# A nanobody against the strands of a methyltransferase domain

The surface this nanobody covers is largely hydrophobic: a stretch of β-strands, with a helix and a lysine-bearing loop alongside. It belongs to a methyltransferase small domain-containing protein from Endopterygota, and the sequence used may be just one domain of it.

Target sequence: MEELKNAAYFTEYEDLEVHEIMLRDRPRQEAYKNAIMNNTSLFRDKVVMDVGAGTGILSVFCAKAGAKLVYAVEASNLAKVALSVIEENNLTSIVKVCLIL

Starting nanobody: EVQLVESGGGLVQAGGFLRLSCELRGSTLSNYYMAWFRQAPGKEREFVAGMGYVTFSPEFVKGRFTISRDNAKSTVYLQMSSLKPEDTAIYFCARLRAGIVIDSPPSFAYWGRGTQVTVSS

The predicted pose of the binder on its target:
């Protein structure tokens, strides 16, 4: 299996500071969405930690796939954007944005 | 070579206390997500507590078990209190391999050999 460098779904990048860059990298975003939504059994009733969550979109996919709790870990001011994205998707009961240093 | 060594298990009376230790050798703890699992005879490994950027424990241990770490000693601890006979199991320390699911055994690569905890009534 993959070695742990970042979250597994970002295996091509050791440091996935895919901030707003995710919006400029649509093919990769679609690949992550498809990987999650085609594998919902891996997420159903599980706890997820999305490190470097950026805008929170990956966390939203995990919640929609059935995760019971998702920690969206983001150190930058993108955490404010993630909160808005999560609220817009009505997922605040499942996705928790965590600020860290 | 990365190695996890658990210690601190033993026989204890119901209501008692134990502190388990898990020393990470061959690496530093850094911000790795580390977890404790347990396995009673005939059962599958069960997530007990984990710690990295976030700390999580399932409801059945809430308030009784506390995970902590000492990065200078490369050691993760599980402080166990109010122990019950149903807590009897082998306790394993593990480090998250890859992926974002943090309470499932397949997400973990490095496993210790375990330390036995036996709680008598």
């Amino acid at each position: 299996m993959e070695e742990l460098k970042n979250a597994a779904y970002f295996t091509e990048y050791e440091d996935l500071e895919v901030h707003e860059i995710m919006l400029r990298d649509r093919p990769r975003q679609e690949a992550y969405k498809n990987a999650i939504m085609n594998n919902t059994s891996l997420f159903r009733d599980k706890v997820v930690m999305d490190v470097g969550a950026g805008t929170g979109i990956l966390s939203v996919f995990c919640a929609k796939a059935g995760a019971k709790l998702v920690y969206a870990v983001e150190a930058s001011n993108l955490a404010k954007v993630a909160l808005s994205v999560i609220e817009e998707n009505n997922l605040t009961s499942i996705v928790k944005v965590c600020l860290i240093l | 070579e990365v190695q996890l060594v658990e210690s601190g298990g033993g026989l204890v009376q119901a209501g008692g206390f134990l502190r388990l230790s898990c020393e990470l050798r061959g690496s530093t703890l850094s911000n790795y997500y580390m977890a404790w699992f347990r396995q009673a005879p005939g059962k599958e490994r069960e997530f007990v507590a984990g710690m990295g950027y976030v700390t999580f424990s399932p409801e059945f241990v809430k308030g009784r078990f506390t995970i902590s770490r000492d990065n200078a000693k490369s050691t993760v601890y599980l402080q166990m209190s109010s122990l019950k006979p149903e807590d009897t199991a082998i306790y394993f320390c593990a480090r998250l391999r890859a992926g974002i699911v943090i309470d499932s055994p397949p997400s973990f690569a490095y496993w210790g050999r375990g330390t036995q905890v036996t709680v008598s009534s």

Nothing here is measured, and all structures and binding effects are computational predictions. Numbering runs sequentially along each chain and follows no antibody scheme.

In the starting model, the binder's CDR3 lies along a target strand, with backbone hydrogen bonds from binder Ile100 to target Met49 and from binder Ile102 to target Val47. Tyr33 of CDR1 and Tyr53, Val54 and Phe56 of CDR2 cover nearby side chains. Each variant is made from the best design so far, called the working design, and is compared with it.

## CDR3 and the target strand

Binder Ile102 bonds to the backbone of target Val47 and rests against Val47 and Met49. What does Ile102Arg do? The variant is expected to be a much weaker binder, and it is dropped. It has no reliable placement on the target, plausibly because a long, charged side chain is costly to bury among nonpolar ones.

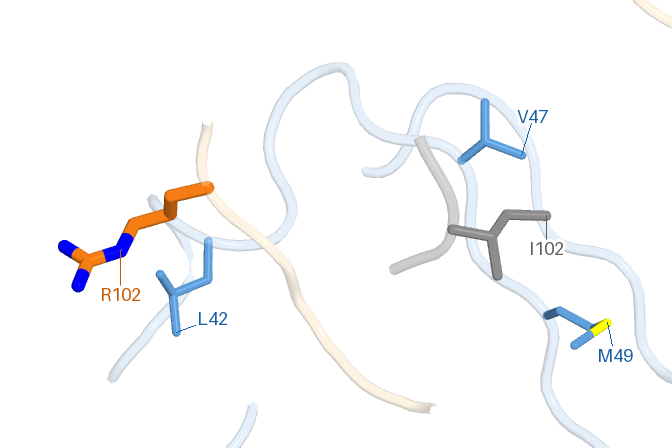
Ile102Arg is overlaid on the earlier pose, with the old side chain gray, the new one orange, and target Leu42, Val47 and Met49 blue. The close-ups each come from a single predicted structure, whose polar contacts are dashed; only those that persist from model to model count as bonds in the text.

What if Ile102Gly comes together with Arg97Lys and Asp103Glu? Binder Arg97 has no steady partner, while Asp103 lies against target Lys46 and Val47 and hydrogen-bonds to the Val47 backbone. The modelled interface deteriorates sharply, and no dependable pose remains. Losing the side chain at 102 is a natural suspect, but the longer glutamate could also misplace a hydrogen bond, and the effects cannot be separated.

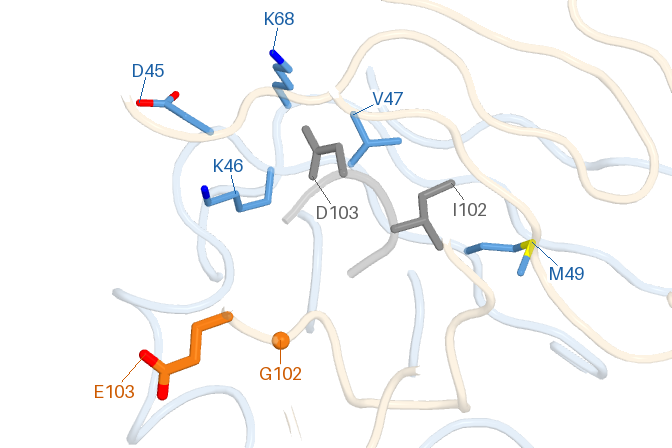
Asp103Glu and Ile102Gly are overlaid on the earlier pose near target Lys46, Val47 and Met49.

Binder Leu96 only grazes target Met49. How does its isomer fare, in Leu96Ile? A much weaker binder is expected, with its position on the target uncertain. So faint a contact does not explain this, though moving the branch closer to the backbone may disturb the base of CDR3.

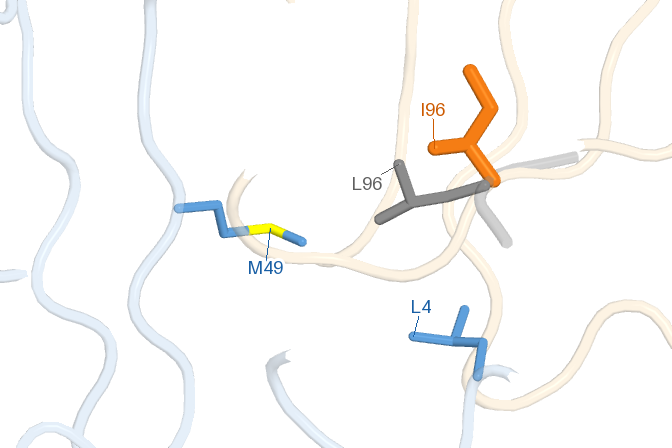
Leu96Ile is overlaid on the earlier pose with target Leu4 and Met49.

## CDR2 over the strands

Binder Val54 sits against target Met49 and Tyr71. What follows from Val54Gly? The modelled interface deteriorates greatly, so the starting sequence remains the working design. The variant finds no clear pose. Glycine removes the nonpolar side chain and frees the backbone, and either change could unsettle CDR2.

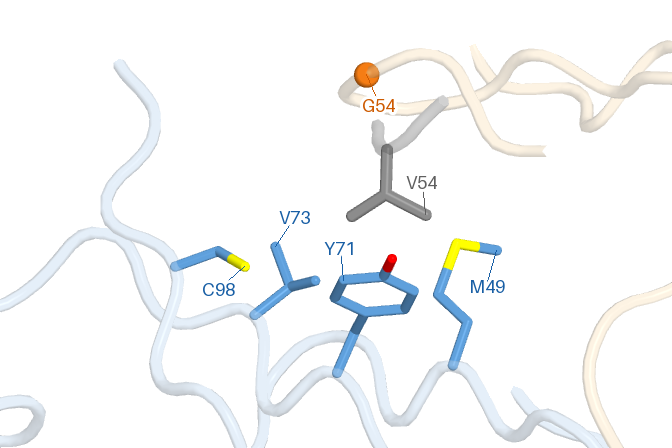
Val54Gly is overlaid on the earlier pose beside target Met49, Tyr71, Val73 and Cys98.

## CDR3 beside the helix

Binder Val101 touches target Phe43 in the helix and Lys46 in the loop. What does one more carbon do, in Val101Ile? This variant is expected to be a stronger binder and becomes the working design. Ile101 keeps those partners and also reaches target Leu42. The pose shifts, bringing binder Val54 against target Cys98 and binder Phe56 against target Tyr71, so the gain may reflect both fuller local packing and a reseated CDR2.

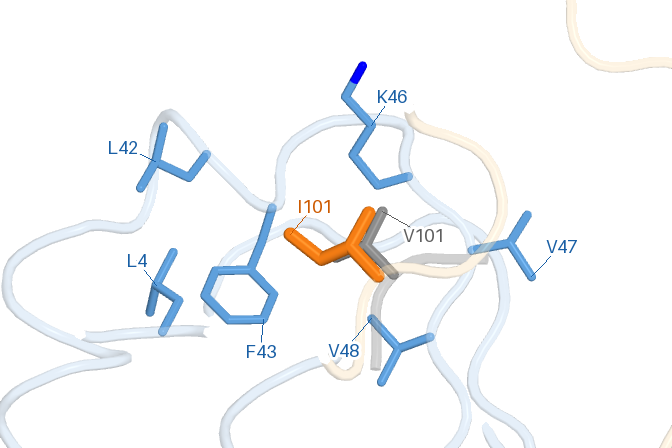
Val101Ile is shown with target Leu42, Phe43 and Lys46.

With Ile101 now against target Leu42, Phe43 and Lys46, what comes of Ile101Leu? The modelled interface deteriorates severely, and isoleucine stays. The leucine variant cannot be placed with confidence, although its size and hydrophobicity are much the same. Valine and isoleucine both branch at the β-carbon, which favors an extended backbone, and that may be what this segment needs.

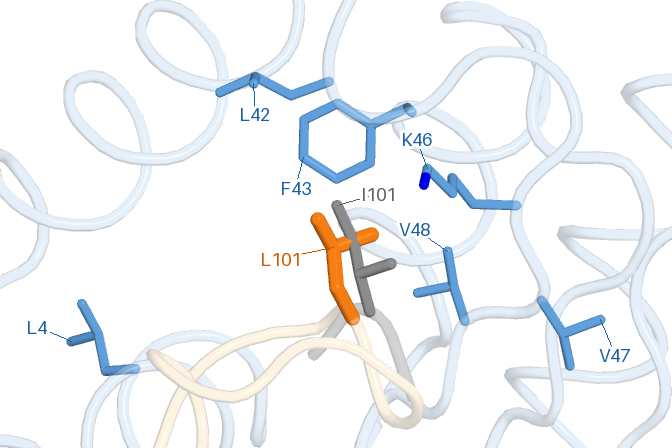
Ile101Leu is shown among target Leu42, Phe43 and Lys46.

Farther along CDR3, Ser107 makes no lasting contact with the target. How does Ser107Trp turn out? It is expected to be a far weaker binder, and no trustworthy pose emerges. The contacts offer no explanation, but the bulky indole might crowd the loop or the target's N-terminus.

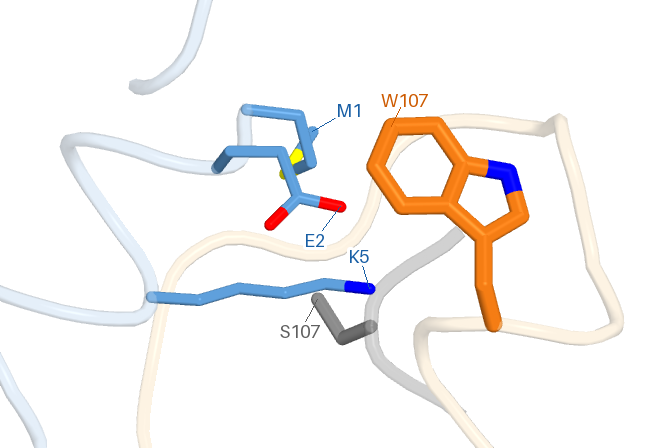
Ser107Trp is overlaid on the earlier pose near target Met1, Glu2 and Lys5.

Binder Ile102 still holds its backbone bond and its place against target Val47 and Met49. What about Ile102Leu? The modelled interface deteriorates greatly, leaving the binding pose unresolved. Leucine brings no charge, so hydrophobicity alone seems insufficient here, and the shape of the side chain probably matters too.

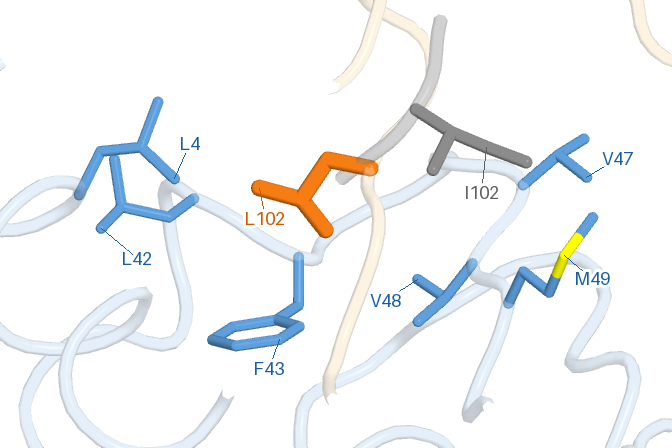
Ile102Leu is shown with target Val47, Val48 and Met49.

## The rim and the start of CDR3

Binder Tyr53 lies on target Val51, Val73 and the target's own Ile100. Binder Thr55 brushes target Tyr71, and binder Ala98 brushes target Ala8 and Tyr9. What do Tyr53Leu, Thr55Val and Ala98Arg do together? The result is expected to be a much weaker binder and is set aside. With no settled pose to inspect, the lost ring, the lost threonine hydroxyl and the added bulk and charge all remain possible causes.

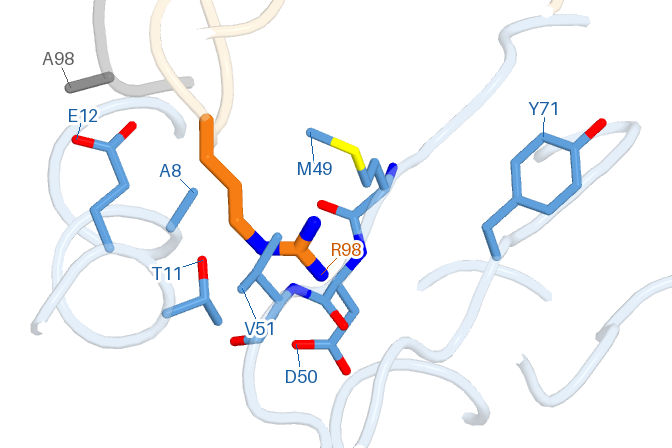
Ala98Arg is overlaid on the earlier pose near target Ala8, Glu12, Met49 and Asp50.

In the working design, binder Arg97 makes only glancing contact with target Glu12. What is the effect of Arg97Gly? The modelled interface improves, and Gly97 is carried forward alongside Ile101. Glycine has no steady contact with the target, so direct packing does not account for the gain. Perhaps removing a large side chain, or allowing new backbone angles, helps CDR3 settle against the strand.

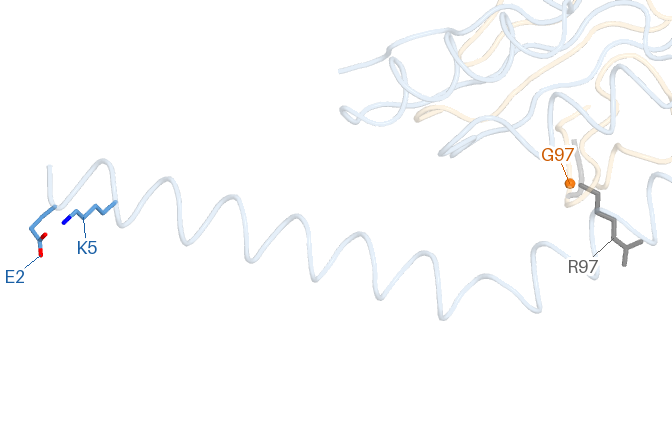
Arg97Gly is shown with target Glu2 and Lys5.

## Around target Val47 and Met49

Binder Ile102 spans target Val47 and Met49. What happens with Ile102Val, which keeps the β-branch and is one carbon smaller? A much weaker binder is expected, and isoleucine is retained. In a shifted pose, Val102 keeps the backbone bond and the packing with Val47 but no longer reaches Met49. Taken with the leucine and arginine variants, this suggests that the position needs isoleucine's particular combination of length, branching and nonpolar character.

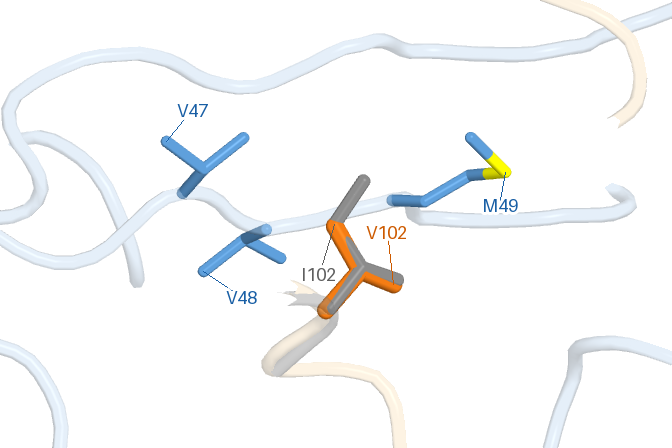
Ile102Val is shown by target Val47, Val48 and Met49, with the earlier binder overlaid on the new pose.

Binder Ile101 touches target Lys46 as well as Leu42 and Phe43. How does a negative charge fare there, in Ile101Glu? The modelled interface deteriorates sharply, and the variant lacks a convincing pose. Any attraction to the lysine is probably outweighed by the cost of stripping water from a carboxylate beside hydrophobic residues. The β-branch is lost as well.

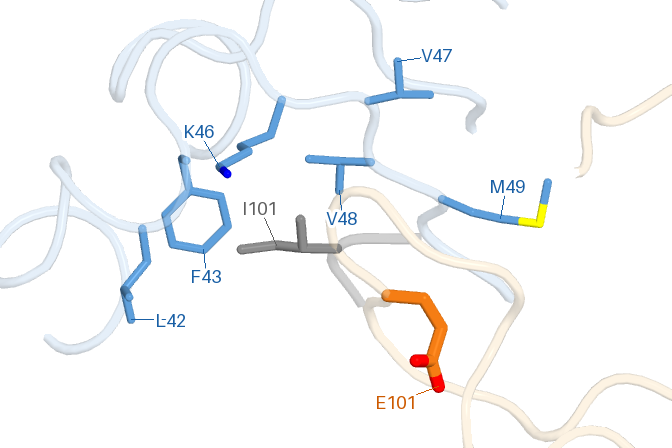
Ile101Glu is shown beside target Leu42, Phe43 and Lys46.

In CDR1, Tyr33 leans on target Met49. What does Tyr33Val bring? The variant is expected to be a weaker binder and is not kept. Val33 scarcely reaches Met49. Binder Val54 also loses Met49, and binder Phe56 loses target Val47 and Leu69, although binder Ile102 gains target Val48. Aromatic rings pair well with methionine, and this one may also support the seating of CDR2.

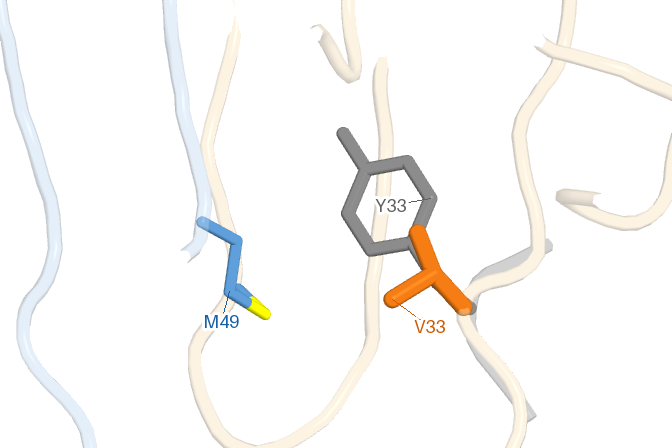
Tyr33Val is shown with target Met49.

Binder Phe56 covers target Val47, Leu69 and Tyr71, while Ile101 meets the helix and Lys46, and Ile102 meets Val47 and Met49. What results from Phe56Leu, Ile101Leu and Ile102Trp? The modelled interface deteriorates greatly, with no reliable arrangement of the chains. Ile101Leu is already unfavorable alone, so this variant says little about the smaller residue at 56 or the larger one at 102.

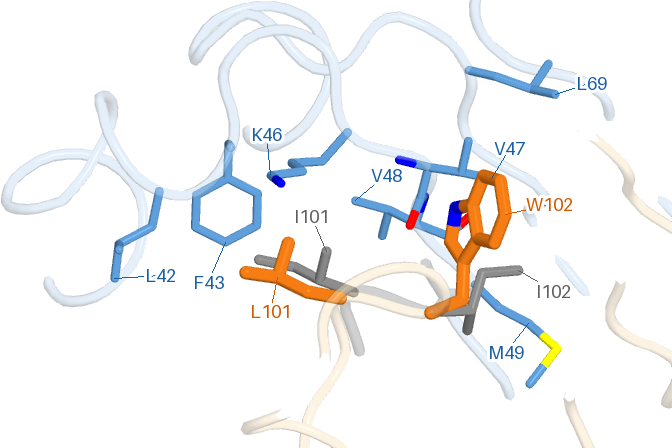
Ile102Trp and Ile101Leu are overlaid on the earlier pose near target Phe43, Val47, Met49 and Leu69.

Binder Tyr33 rests on target Met49, binder Ile101 on target Leu42, Phe43 and Lys46, and binder Pro106 has no regular target partner. What do Tyr33Phe, Ile101Val and Pro106Ser do in combination? This variant is expected to be a stronger binder and takes over as the working design. The pose shifts. Phe33 keeps Met49, Val101 keeps Phe43 and Lys46 but gives up Leu42, and Ser106 makes no steady contact.

The contacts do not explain the gain, and no single substitution can take the credit. A ring without its hydroxyl may suit the nonpolar surface, or replacing proline may relax CDR3. Valine at 101 may simply be tolerated, since the earlier single substitution favors isoleucine.

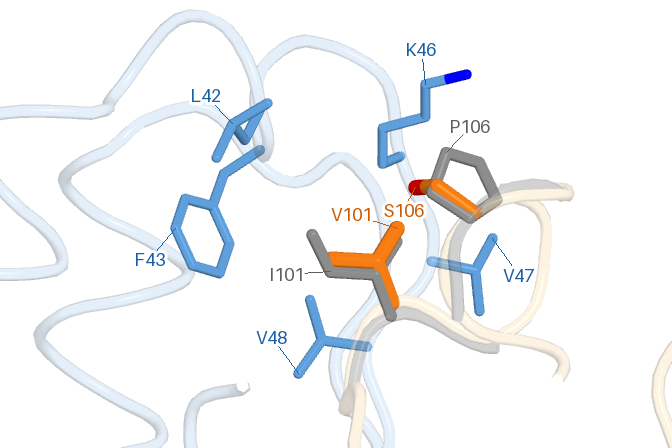
Ile101Val and Pro106Ser are shown with target Leu42, Phe43 and Lys46, with the earlier binder overlaid on the new pose.

## CDR2 at target Val51 and Val73

Binder Tyr53 now lies across target Val51 and Val73. What does Tyr53Glu do? The modelled interface deteriorates, and tyrosine stays. The pose shifts, with Glu53 touching Val73 but losing Val51. A broad ring probably covers these valines better than a narrower, charged side chain can.

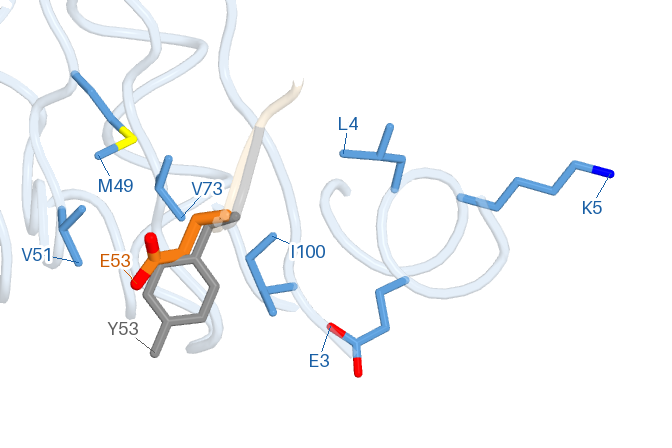
Tyr53Glu is shown with target Met49, Val51, Val73 and Ile100.

## The interface as a whole

The best design overall carries Tyr33Phe, Arg97Gly and Pro106Ser, with position 101 back at its original valine. It is expected to be a much stronger binder than the starting nanobody, and its interface is predicted with confidence.

Final nanobody: EVQLVESGGGLVQAGGFLRLSCELRGSTLSNYFMAWFRQAPGKEREFVAGMGYVTFSPEFVKGRFTISRDNAKSTVYLQMSSLKPEDTAIYFCARLGAGIVIDSPSSFAYWGRGTQVTVSS

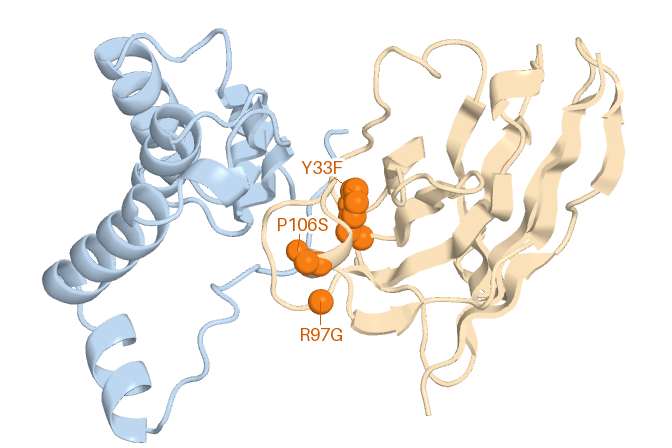
The final complex is shown with the target pale blue, the binder pale orange, and the side chains changed by Tyr33Phe, Arg97Gly and Pro106Ser as orange spheres.

What does this target want from a binder? The predictions favor a CDR3 that pairs with the target backbone at Val47 and Met49 through binder Ile100 and Ile102. Isoleucine is preferred at 102 over every replacement tried, and 101 suits a nonpolar, β-branched residue facing target Phe43 and Lys46. Binder Asp103 adds a hydrogen bond to the same strand, though neither it nor Ile100 is varied on its own.

Around that segment, the models favor hydrophobic cover: an aromatic ring at binder position 33 over target Met49, tyrosine at 53 over target Val51 and Val73, and valine at 54 against target Met49 and Tyr71. Binder Phe56 extends the cover, although its contribution is not isolated. Glycine is preferred to arginine at 97.

The predictions argue against the charged residues tried at binder positions 53, 101 and 102, against leucine at 101 or 102, and against cutting 33 or 102 down to valine or 54 to glycine. They also disfavor isoleucine at 96 and tryptophan at 107, so a position with little target contact is not necessarily free to change.